# Designing a minibinder for the helical face of type II secretion system protein H

A phenylalanine stands out at this site, its large ring exposed near the end of a helical stretch that begins with mostly small side chains and continues through polar and charged ones. The target is type II secretion system protein H from an Acidobacteriota bacterium, and the binder is a 64-residue minibinder with two helices joined by a loop. Every structure and binding effect described here is a computed prediction, not a measurement.

Target sequence: MMFVTAAAGILAAAAVPQLTATIERTRTLSAARYLAGRLAFARTQAVARSANVALMLTPGGDTSTLAVYIDGNGNGVRVREAGDVDQVLSAPVRFDTMFPHVAVSTHDPADPPAAETTTLMSFTPLGTASSGTLYLRGRDGSEYAVRVLGATGRTRVLRYEAITRTWVEVL

Starting binder: FKKIIKKVLKISKSNLKELKELIKIQMNNPFMSRREKRKIIKEVKKPMKIVKILIKILKKLLKQ

Predicted complex (target, then binder):
């Protein structure tokens, strides 16, 4: 095993941390786009069924469960009543299993830390929404957000640009 | 020396497995358009090509 082998091993070892960071960032972006897709589905169902439909994110720190519910009695989808009165449109899935090491929060990372609680992002029969933002952080420190505009129900995926300290849309 | 290469190979294989899982999750997502799925798969395939090449090189180094 000669000099060429040693040089190749050193280069490979130097490249792995960069590849790992890229994988973590890509996983976080994939998670953000998945959430945006589930929100768009919930909005489409609210319009199609003429009913309130909500995406529910159940907390767990680094563990989160994601489900979609339809308002079964006209009172809106509520945290305590999900699954009893409101019907499940999409079975709960383990978000942490699908996207390991991706943290999801409703709390802006620039603000003081707060306890995570079960979060609802609801859509009306008209396709409007409760405005809100879901923040995602990858293990590499990359930050994404999924923002829902209340008046339109439009969902956008944003990436945090640390240099400019701004959120920019990911196309 | 061979110990380092074996460790890097193990990490690289794990990275490849994770990238394949990301593609599988997106391909099986009924809530996204075909166009959006293609965008995500394209983003995952870039690092995937690099990892496959790295694994190939590392395997050759272990055979020597």
């Amino acid at each position: 095993m000669m000099f060429v082998t040693a040089a190749a091993g050193i280069l490979a070892a130097a490249a792995v941390p960069q590849l790992t960071a890229t994988i973590e960032r890509t996983r976080t972006l994939s998670a953000a786009r998945y959430l945006a897709g589930r929100l768009a589905f919930a909005r489409t169902q609210a319009v199609a069924r003429s009913a309130n439909v909500a995406l529910m994110l159940t907390p767990g720190g680094d563990t989160s469960t994601l489900a979609v519910y339809i308002d079964g009695n006209g009172n809106g989808v509520r945290v305590r009543e999900a699954g009893d009165v409101d019907q499940v449109l999409s079975a709960p899935v383990r978000f942490d299993t699908m996207f390991p090491h991706v943290a999801v929060s409703t709390h802006d990372p620039a603000d003081p830390p707060a306890a995570e609680t079960t979060t609802l992002m609801s859509f009306t029969p008209l396709g409007t929404a409760s405005s809100g933002t879901l923040y995602l952080r990858g293990r590499d420190g990359s930050e994404y957000a999924v923002r829902v505009l209340g008046a339109t129900g439009r969902t956008r995926v944003l990436r945090y640009e640390a240099i400019t300290r701004t959120w920019v849309e990911v196309l | 020396f061979k110990k380092i290469i074996k460790k890097v190979l193990k990490i690289s294989k794990s990275n490849l497995k994770e990238l394949k899982e990301l593609i599988k999750i997106q391909m099986n997502n009924p809530f996204m358009s075909r166009r959006e799925k293609r965008k995500i798969i394209k983003e995952v395939k870039k690092p995937m090509k690099i990892v496959k090449i790295l694994i190939k090189i590392l395997k050759k180094l272990l055979k020597q």

That phenylalanine is the target's Phe41, which meets the binder's connecting loop, while the binder's helices run back along the target toward its N-terminus. Each variant is made from the template, meaning the best design so far, and compared with it.

## The first helix and connecting loop

The first variant changes isoleucine 11 to valine and glutamate 18 to glutamine, both in the first helix, and ranks about the same as the template. Val11 rests against target Val16, which the isoleucine only grazed. Glu18 formed a salt bridge with target Arg27 but also sat near the like-charged target Glu24. Neutral glutamine keeps a hydrogen bond to Arg27, so giving up both an attraction and a repulsion may roughly cancel out. Neither edit is kept.

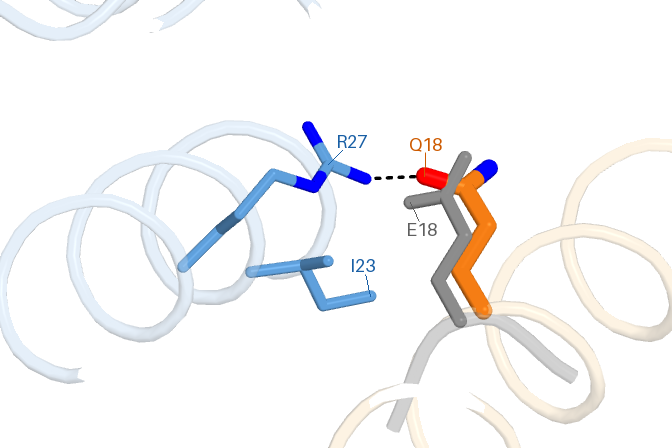
Glutamate 18 to glutamine beside target Ile23 and Arg27, with the old side chain gray, the new one orange and target residues blue. The close-ups each come from a single predicted structure, whose polar contacts are dashed; the text follows the consensus of the predictions, so the two can differ.

Glutamine 26 to asparagine, late in the first helix, together with asparagine 29 to histidine in the loop, makes no appreciable difference to the calculation. The shorter amide at 26 hydrogen-bonds to the side chain of target Ser30, where glutamine reached its backbone. His29 lies against target Tyr34 as the asparagine did. Both positions keep their partners, and the template stands.

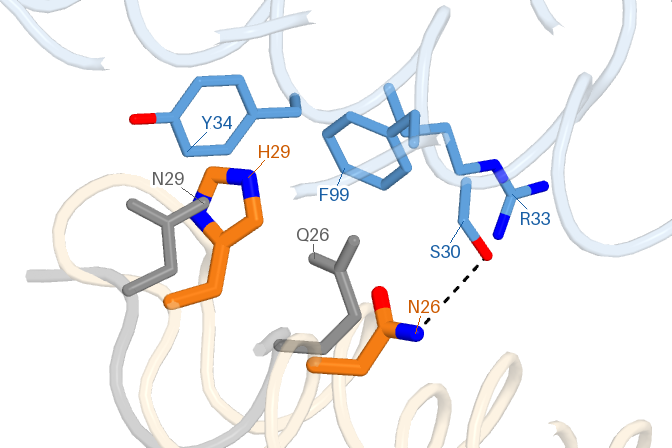
Glutamine 26 to asparagine and asparagine 29 to histidine, with target Ser30, Arg33, Tyr34 and Phe99.

## The binder's C-terminus

With glutamine 64 to methionine, the modelled interface is essentially unchanged. This terminal residue trades a hydrogen bond to target Thr5 for a nonpolar contact with target Met1. Chain ends tend to be mobile, which could make either contact worth little, and the edit is dropped.

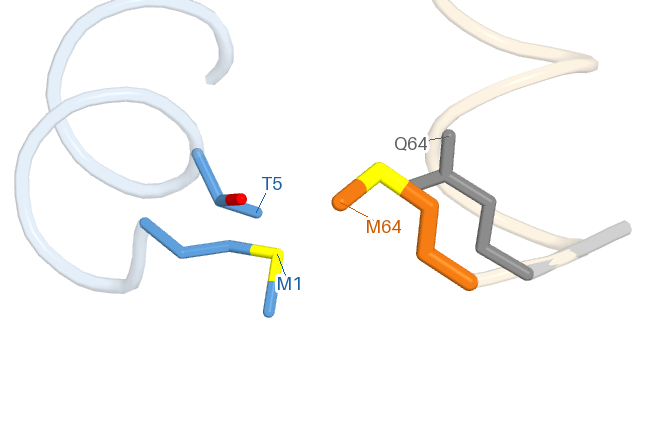
Glutamine 64 to methionine near target Met1 and Thr5.

Glutamine 64 to alanine also ranks level with the template. Alanine makes no lasting contact with the target, and far away binder Gln26 loses its bond to the backbone of target Ser30. Since glutamine, methionine and alanine fare alike, position 64 appears to contribute little. The glutamine stays.

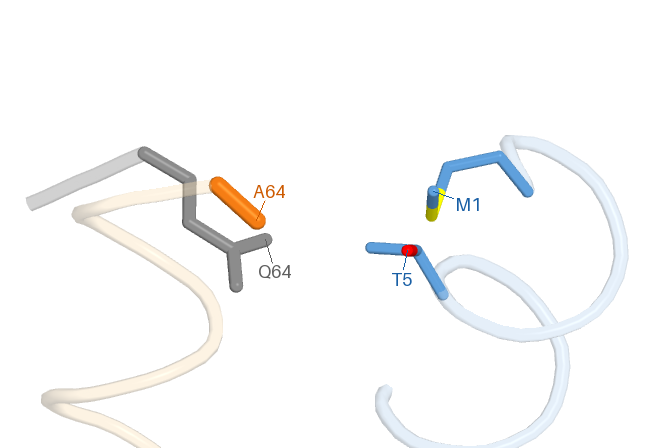
Glutamine 64 to alanine near target Met1 and Thr5.

## Nonpolar contacts along the helices

Combining isoleucine 5 to leucine in the first helix with isoleucine 50 to valine in the second is expected neither to help nor to hurt. Position 5 stays at the margin, brushing target Gly9 instead of Thr5. Valine, one carbon smaller than isoleucine, still reaches target Leu19. These conservative edits are not carried forward.

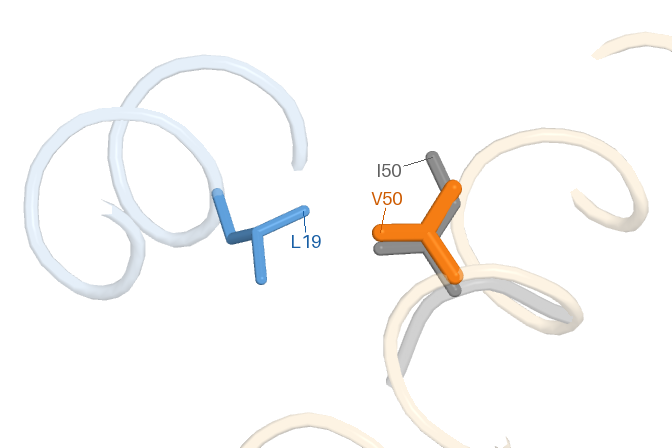
Isoleucine 50 to valine against target Leu19.

The next variant carries proline 47 to isoleucine and isoleucine 50 to leucine, both in the second helix, and the calculation shows no real preference. Ile47 covers target Thr22 as proline did, while Leu50 largely slips off target Leu19. Elsewhere, binder Val8 gains target Val16, and binder Gln26 loses its backbone bond to target Ser30. Replacing a proline usually suits a helix, but any such benefit does not show in this pair, so the template remains.

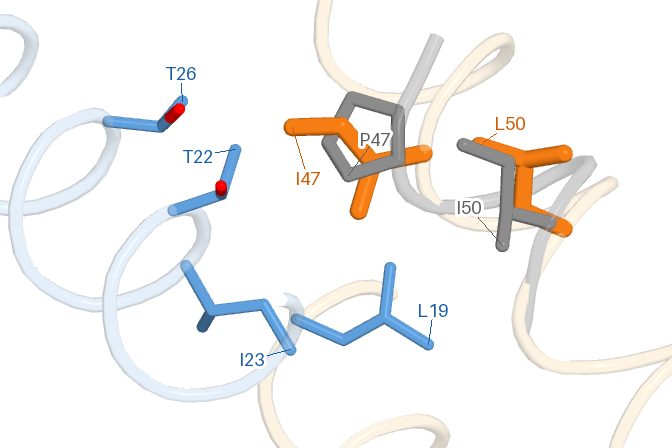
Proline 47 to isoleucine and isoleucine 50 to leucine, with target Leu19, Thr22, Ile23 and Thr26.

## Around target Ser30 and Arg33

Asparagine 29 to tyrosine in the loop, paired with valine 44 to glutamine in the second helix, leaves the ranking about where it was. The binder does settle into a different position. The large ring at 29 leaves target Tyr34 for target Ala36, Gly37 and Leu171, while polar Gln44 mostly gives up valine's contact with target Thr26. Binder Leu22 and Gln26 now lean on target Ser30, with Gln26 bonding to its side chain instead of its backbone, and binder Ile25 loses target Met98. The rearrangement is not adopted.

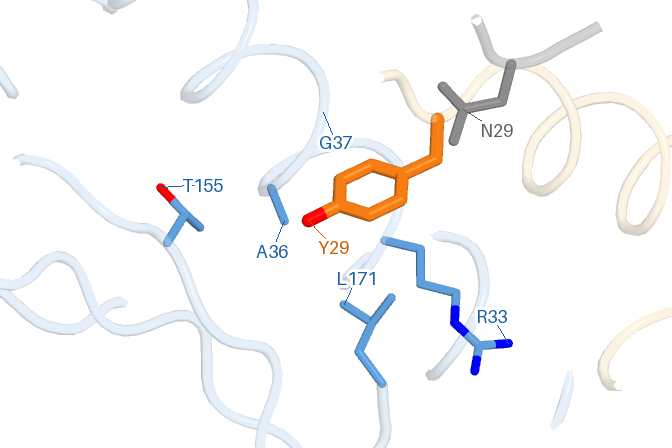
Asparagine 29 to tyrosine, with the old binder laid onto the new pose and target Arg33, Ala36, Gly37, Thr155 and Leu171 drawn.

When valine 8 to threonine is combined with glutamine 26 to asparagine, both in the first helix, the modelled interface improves. Threonine, similar in shape to valine but polar, keeps target Ala12 and lets go of Ala13. Asn26 again bonds to the side chain of target Ser30, and binder Phe31 adds target Tyr34 to its contacts. The same asparagine brought no gain alongside His29, and Thr8 is never tried alone, so neither edit can take the credit. Both enter the template.

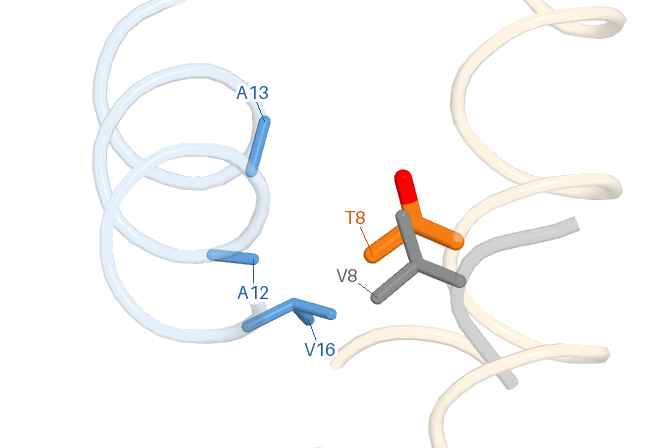
Valine 8 to threonine beside target Ala12, Ala13 and Val16.

Glutamate 36 to alanine, early in the second helix, has little effect on the ranking. In the current template, Glu36 forms a salt bridge with target Arg33, which alanine can only just reach. Binder Ile25 also loses target Met98, and binder Lys39 its bond to the backbone of target Leu171. The salt bridge seems dispensable, perhaps because water competes well for exposed charges. Glu36 is retained.

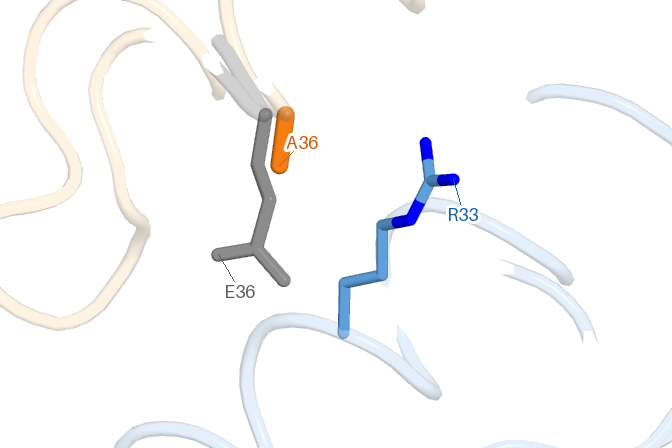
Glutamate 36 to alanine facing target Arg33.

## Target Arg27 and Leu171

Changing glutamate 18 to aspartate and leucine 22 to aspartate in the first helix is strongly disfavored by the calculation. Both aspartates form salt bridges with target Arg27, but Leu22's nonpolar contact with target Thr26 and Arg27 is gone, and binder Val51 comes away from target Leu19. A plausible reading is that a carboxylate at 22 is costly to shield from water and a poor substitute for leucine's packing. The shorter acid at 18 may share the blame, since the edits are not separated. Both are discarded.

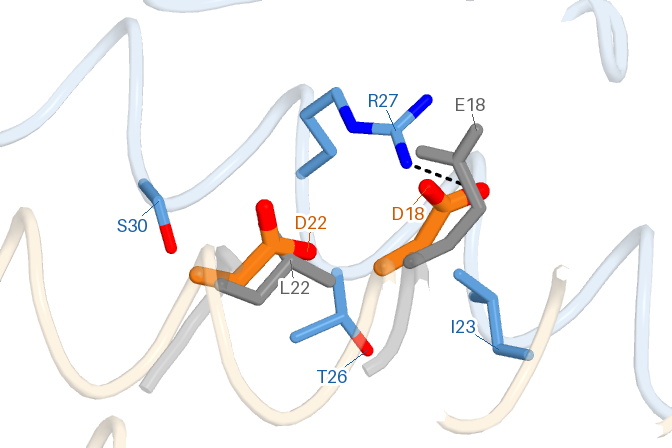
Leucine 22 to aspartate and glutamate 18 to aspartate, with target Ile23, Thr26, Arg27 and Ser30.

A variant with arginine 35 to glutamine and lysine 39 to leucine, near the start of the second helix, ranks alongside the template. Arg35 only skimmed target Leu171, and glutamine has no consistent partner. Leu39 preserves lysine's nonpolar contact with Leu171 but cannot hydrogen-bond to its backbone. That bond and the two positive charges appear to matter little here, and the template is unchanged.

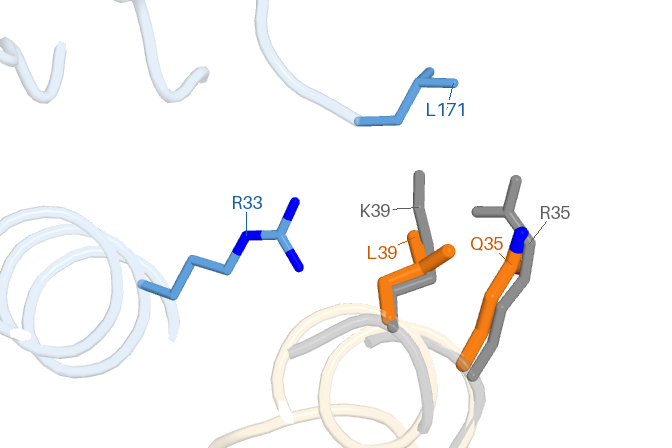
Lysine 39 to leucine and arginine 35 to glutamine near target Arg33 and Leu171.

## Along the target helix, from Ala12 to Phe41

Asparagine 15 to glutamine, midway along the first helix, is expected to help. The asparagine already hydrogen-bonded to target Thr20 and lay against target Ile23. Glutamine keeps both and, being one methylene longer, also bonds to the backbone of target Val16. Binder Ile40 picks up target Leu29 as well. This edit is made alone, so the gain belongs to it, probably through the extra reach and glutamine's greater ease in a helix. Gln15 joins the template.

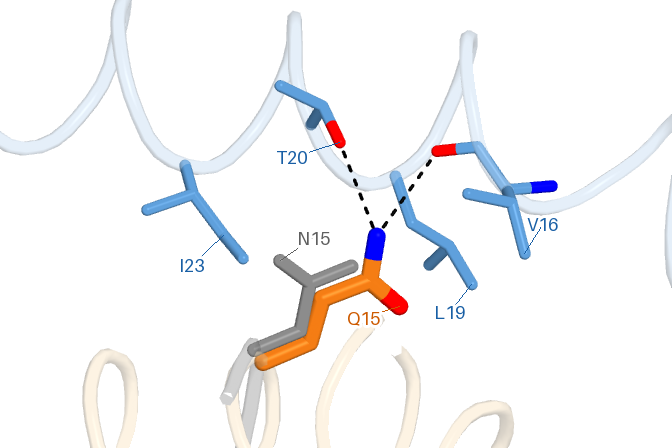
Asparagine 15 to glutamine among target Val16, Leu19, Thr20 and Ile23.

With phenylalanine 31 to valine in the loop and leucine 54 to phenylalanine in the second helix, the modelled interface deteriorates sharply. Phe31 spread across target Tyr34, Gly37, Arg38 and Phe41, whereas valine reaches only the last two. Glycine leaves an open patch on a helix that a broad ring can cover and a short branched side chain probably cannot. Phe54 moves from leucine's partner, target Ala12, to target Leu11, Ala15 and Leu19. Binder Gln15 loses its bond to target Val16, and binder Met32 and Ile40 lose target Arg33 and Leu29, respectively. Neither edit is kept.

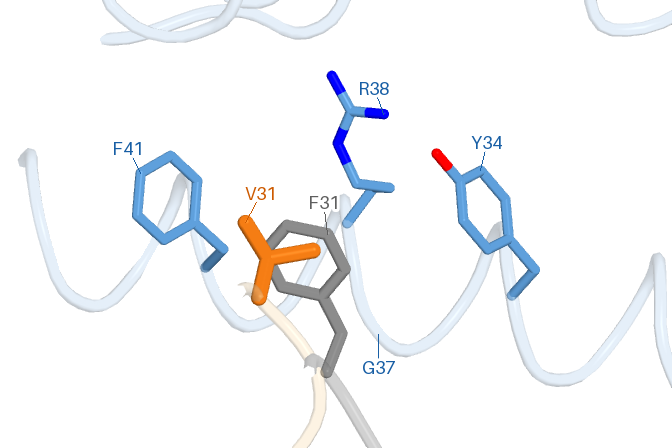
Phenylalanine 31 to valine against target Tyr34, Gly37, Arg38 and Phe41.

Serine 12 to histidine in the first helix, together with proline 47 to isoleucine in the second, ranks higher. Serine scarcely reached target Val16, but histidine lies against target Ala15 and Val16 and hydrogen-bonds to the backbone of target Ala12. Ile47 keeps target Thr22. Binder Leu58 gains target Ala12, while binder Phe1 loses target Thr5 and binder Ile40 loses target Leu29 and Ser30. The histidine's new contacts are a tempting explanation, especially as Ile47 gave no gain alongside Leu50, but neither edit is isolated. Both are carried forward.

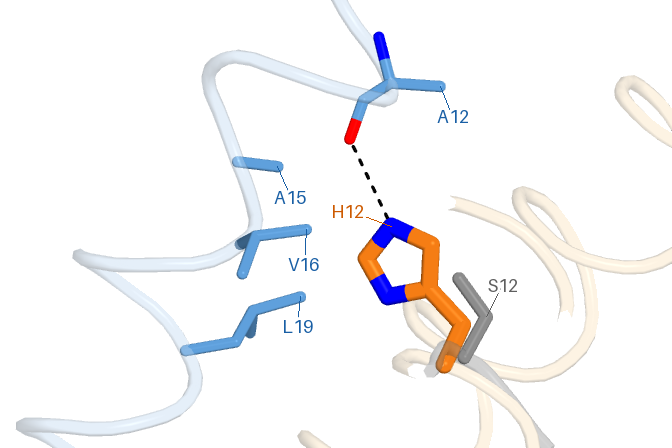
Serine 12 to histidine beside target Ala12, Ala15, Val16 and Leu19.

On its own, leucine 54 to phenylalanine is neither favored nor disfavored. The ring keeps target Ala12 and adds target Ala15 and Leu19, while binder His12 loses Ala15, so the two may compete for that surface. Although the template has since changed, this tolerance suggests that losing Phe31 drove the earlier sharp decline. Leu54 stays.

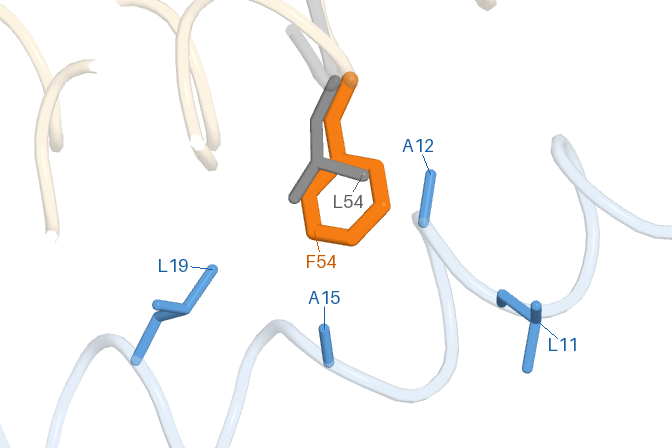
Leucine 54 to phenylalanine, with target Leu11, Ala12, Ala15 and Leu19.

Pairing leucine 54 to phenylalanine with lysine 63 to alanine, at the end of the second helix, again yields no meaningful change in rank. Phe54 has the same partners as when tried alone, and position 63 stays clear of the target with either side chain. Binder Ile57 gains target Ala8, while binder Thr8 and His12 lose target Ala12 and Ala15, respectively. Contacts seem merely redistributed, and the template holds.

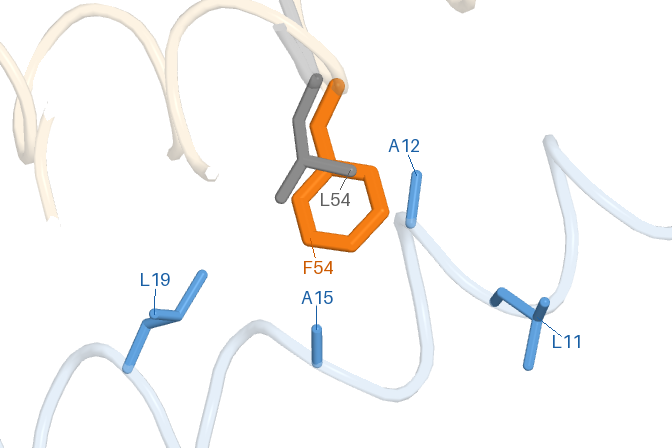
Leucine 54 to phenylalanine in the variant that also carries Ala63, with target Leu11, Ala12, Ala15 and Leu19.

## The whole interface

The best design overall carries valine 8 to threonine, serine 12 to histidine, asparagine 15 to glutamine, glutamine 26 to asparagine and proline 47 to isoleucine. It ranks far higher than the starting binder, and its interface is predicted with confidence.

Final binder: FKKIIKKTLKIHKSQLKELKELIKINMNNPFMSRREKRKIIKEVKKIMKIVKILIKILKKLLKQ

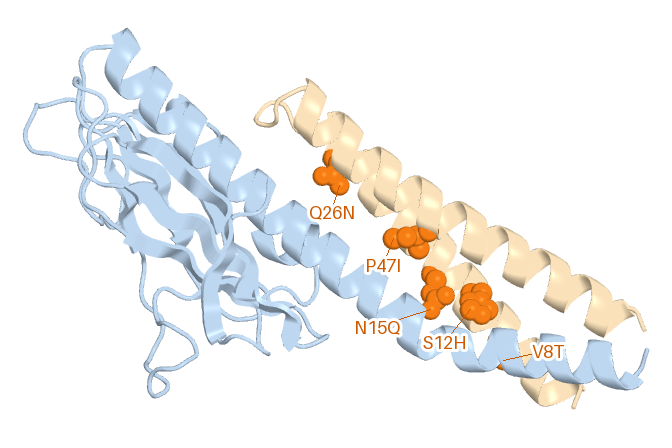
The whole final complex, with the target pale blue, the binder pale orange and side chains that differ from the start as orange spheres.

The predictions favor a binder that follows the target helix with nonpolar packing and well-placed neutral hydrogen bonds. The clearest preference is glutamine at binder position 15, long enough to bond with both target Thr20 and the backbone of Val16. Paired edits also point to an aromatic ring at 31, over target Gly37 and Phe41, and a nonpolar side chain at 22, against target Thr26 and Arg27.

Histidine at 12 with isoleucine at 47, and threonine at 8 with asparagine at 26, are favored as pairs. Along the second helix, nonpolar side chains at 47, 51, 54 and 58 cover target Thr22, Leu19 and Ala12, though extra bulk at 54 brings no predicted gain. Binder positions 29, 35, 36, 39, 63 and 64 tolerate the changes tried.

The calculations argue for avoiding a small side chain at 31 and a pair of aspartates at 18 and 22, even though both acids can form salt bridges with target Arg27.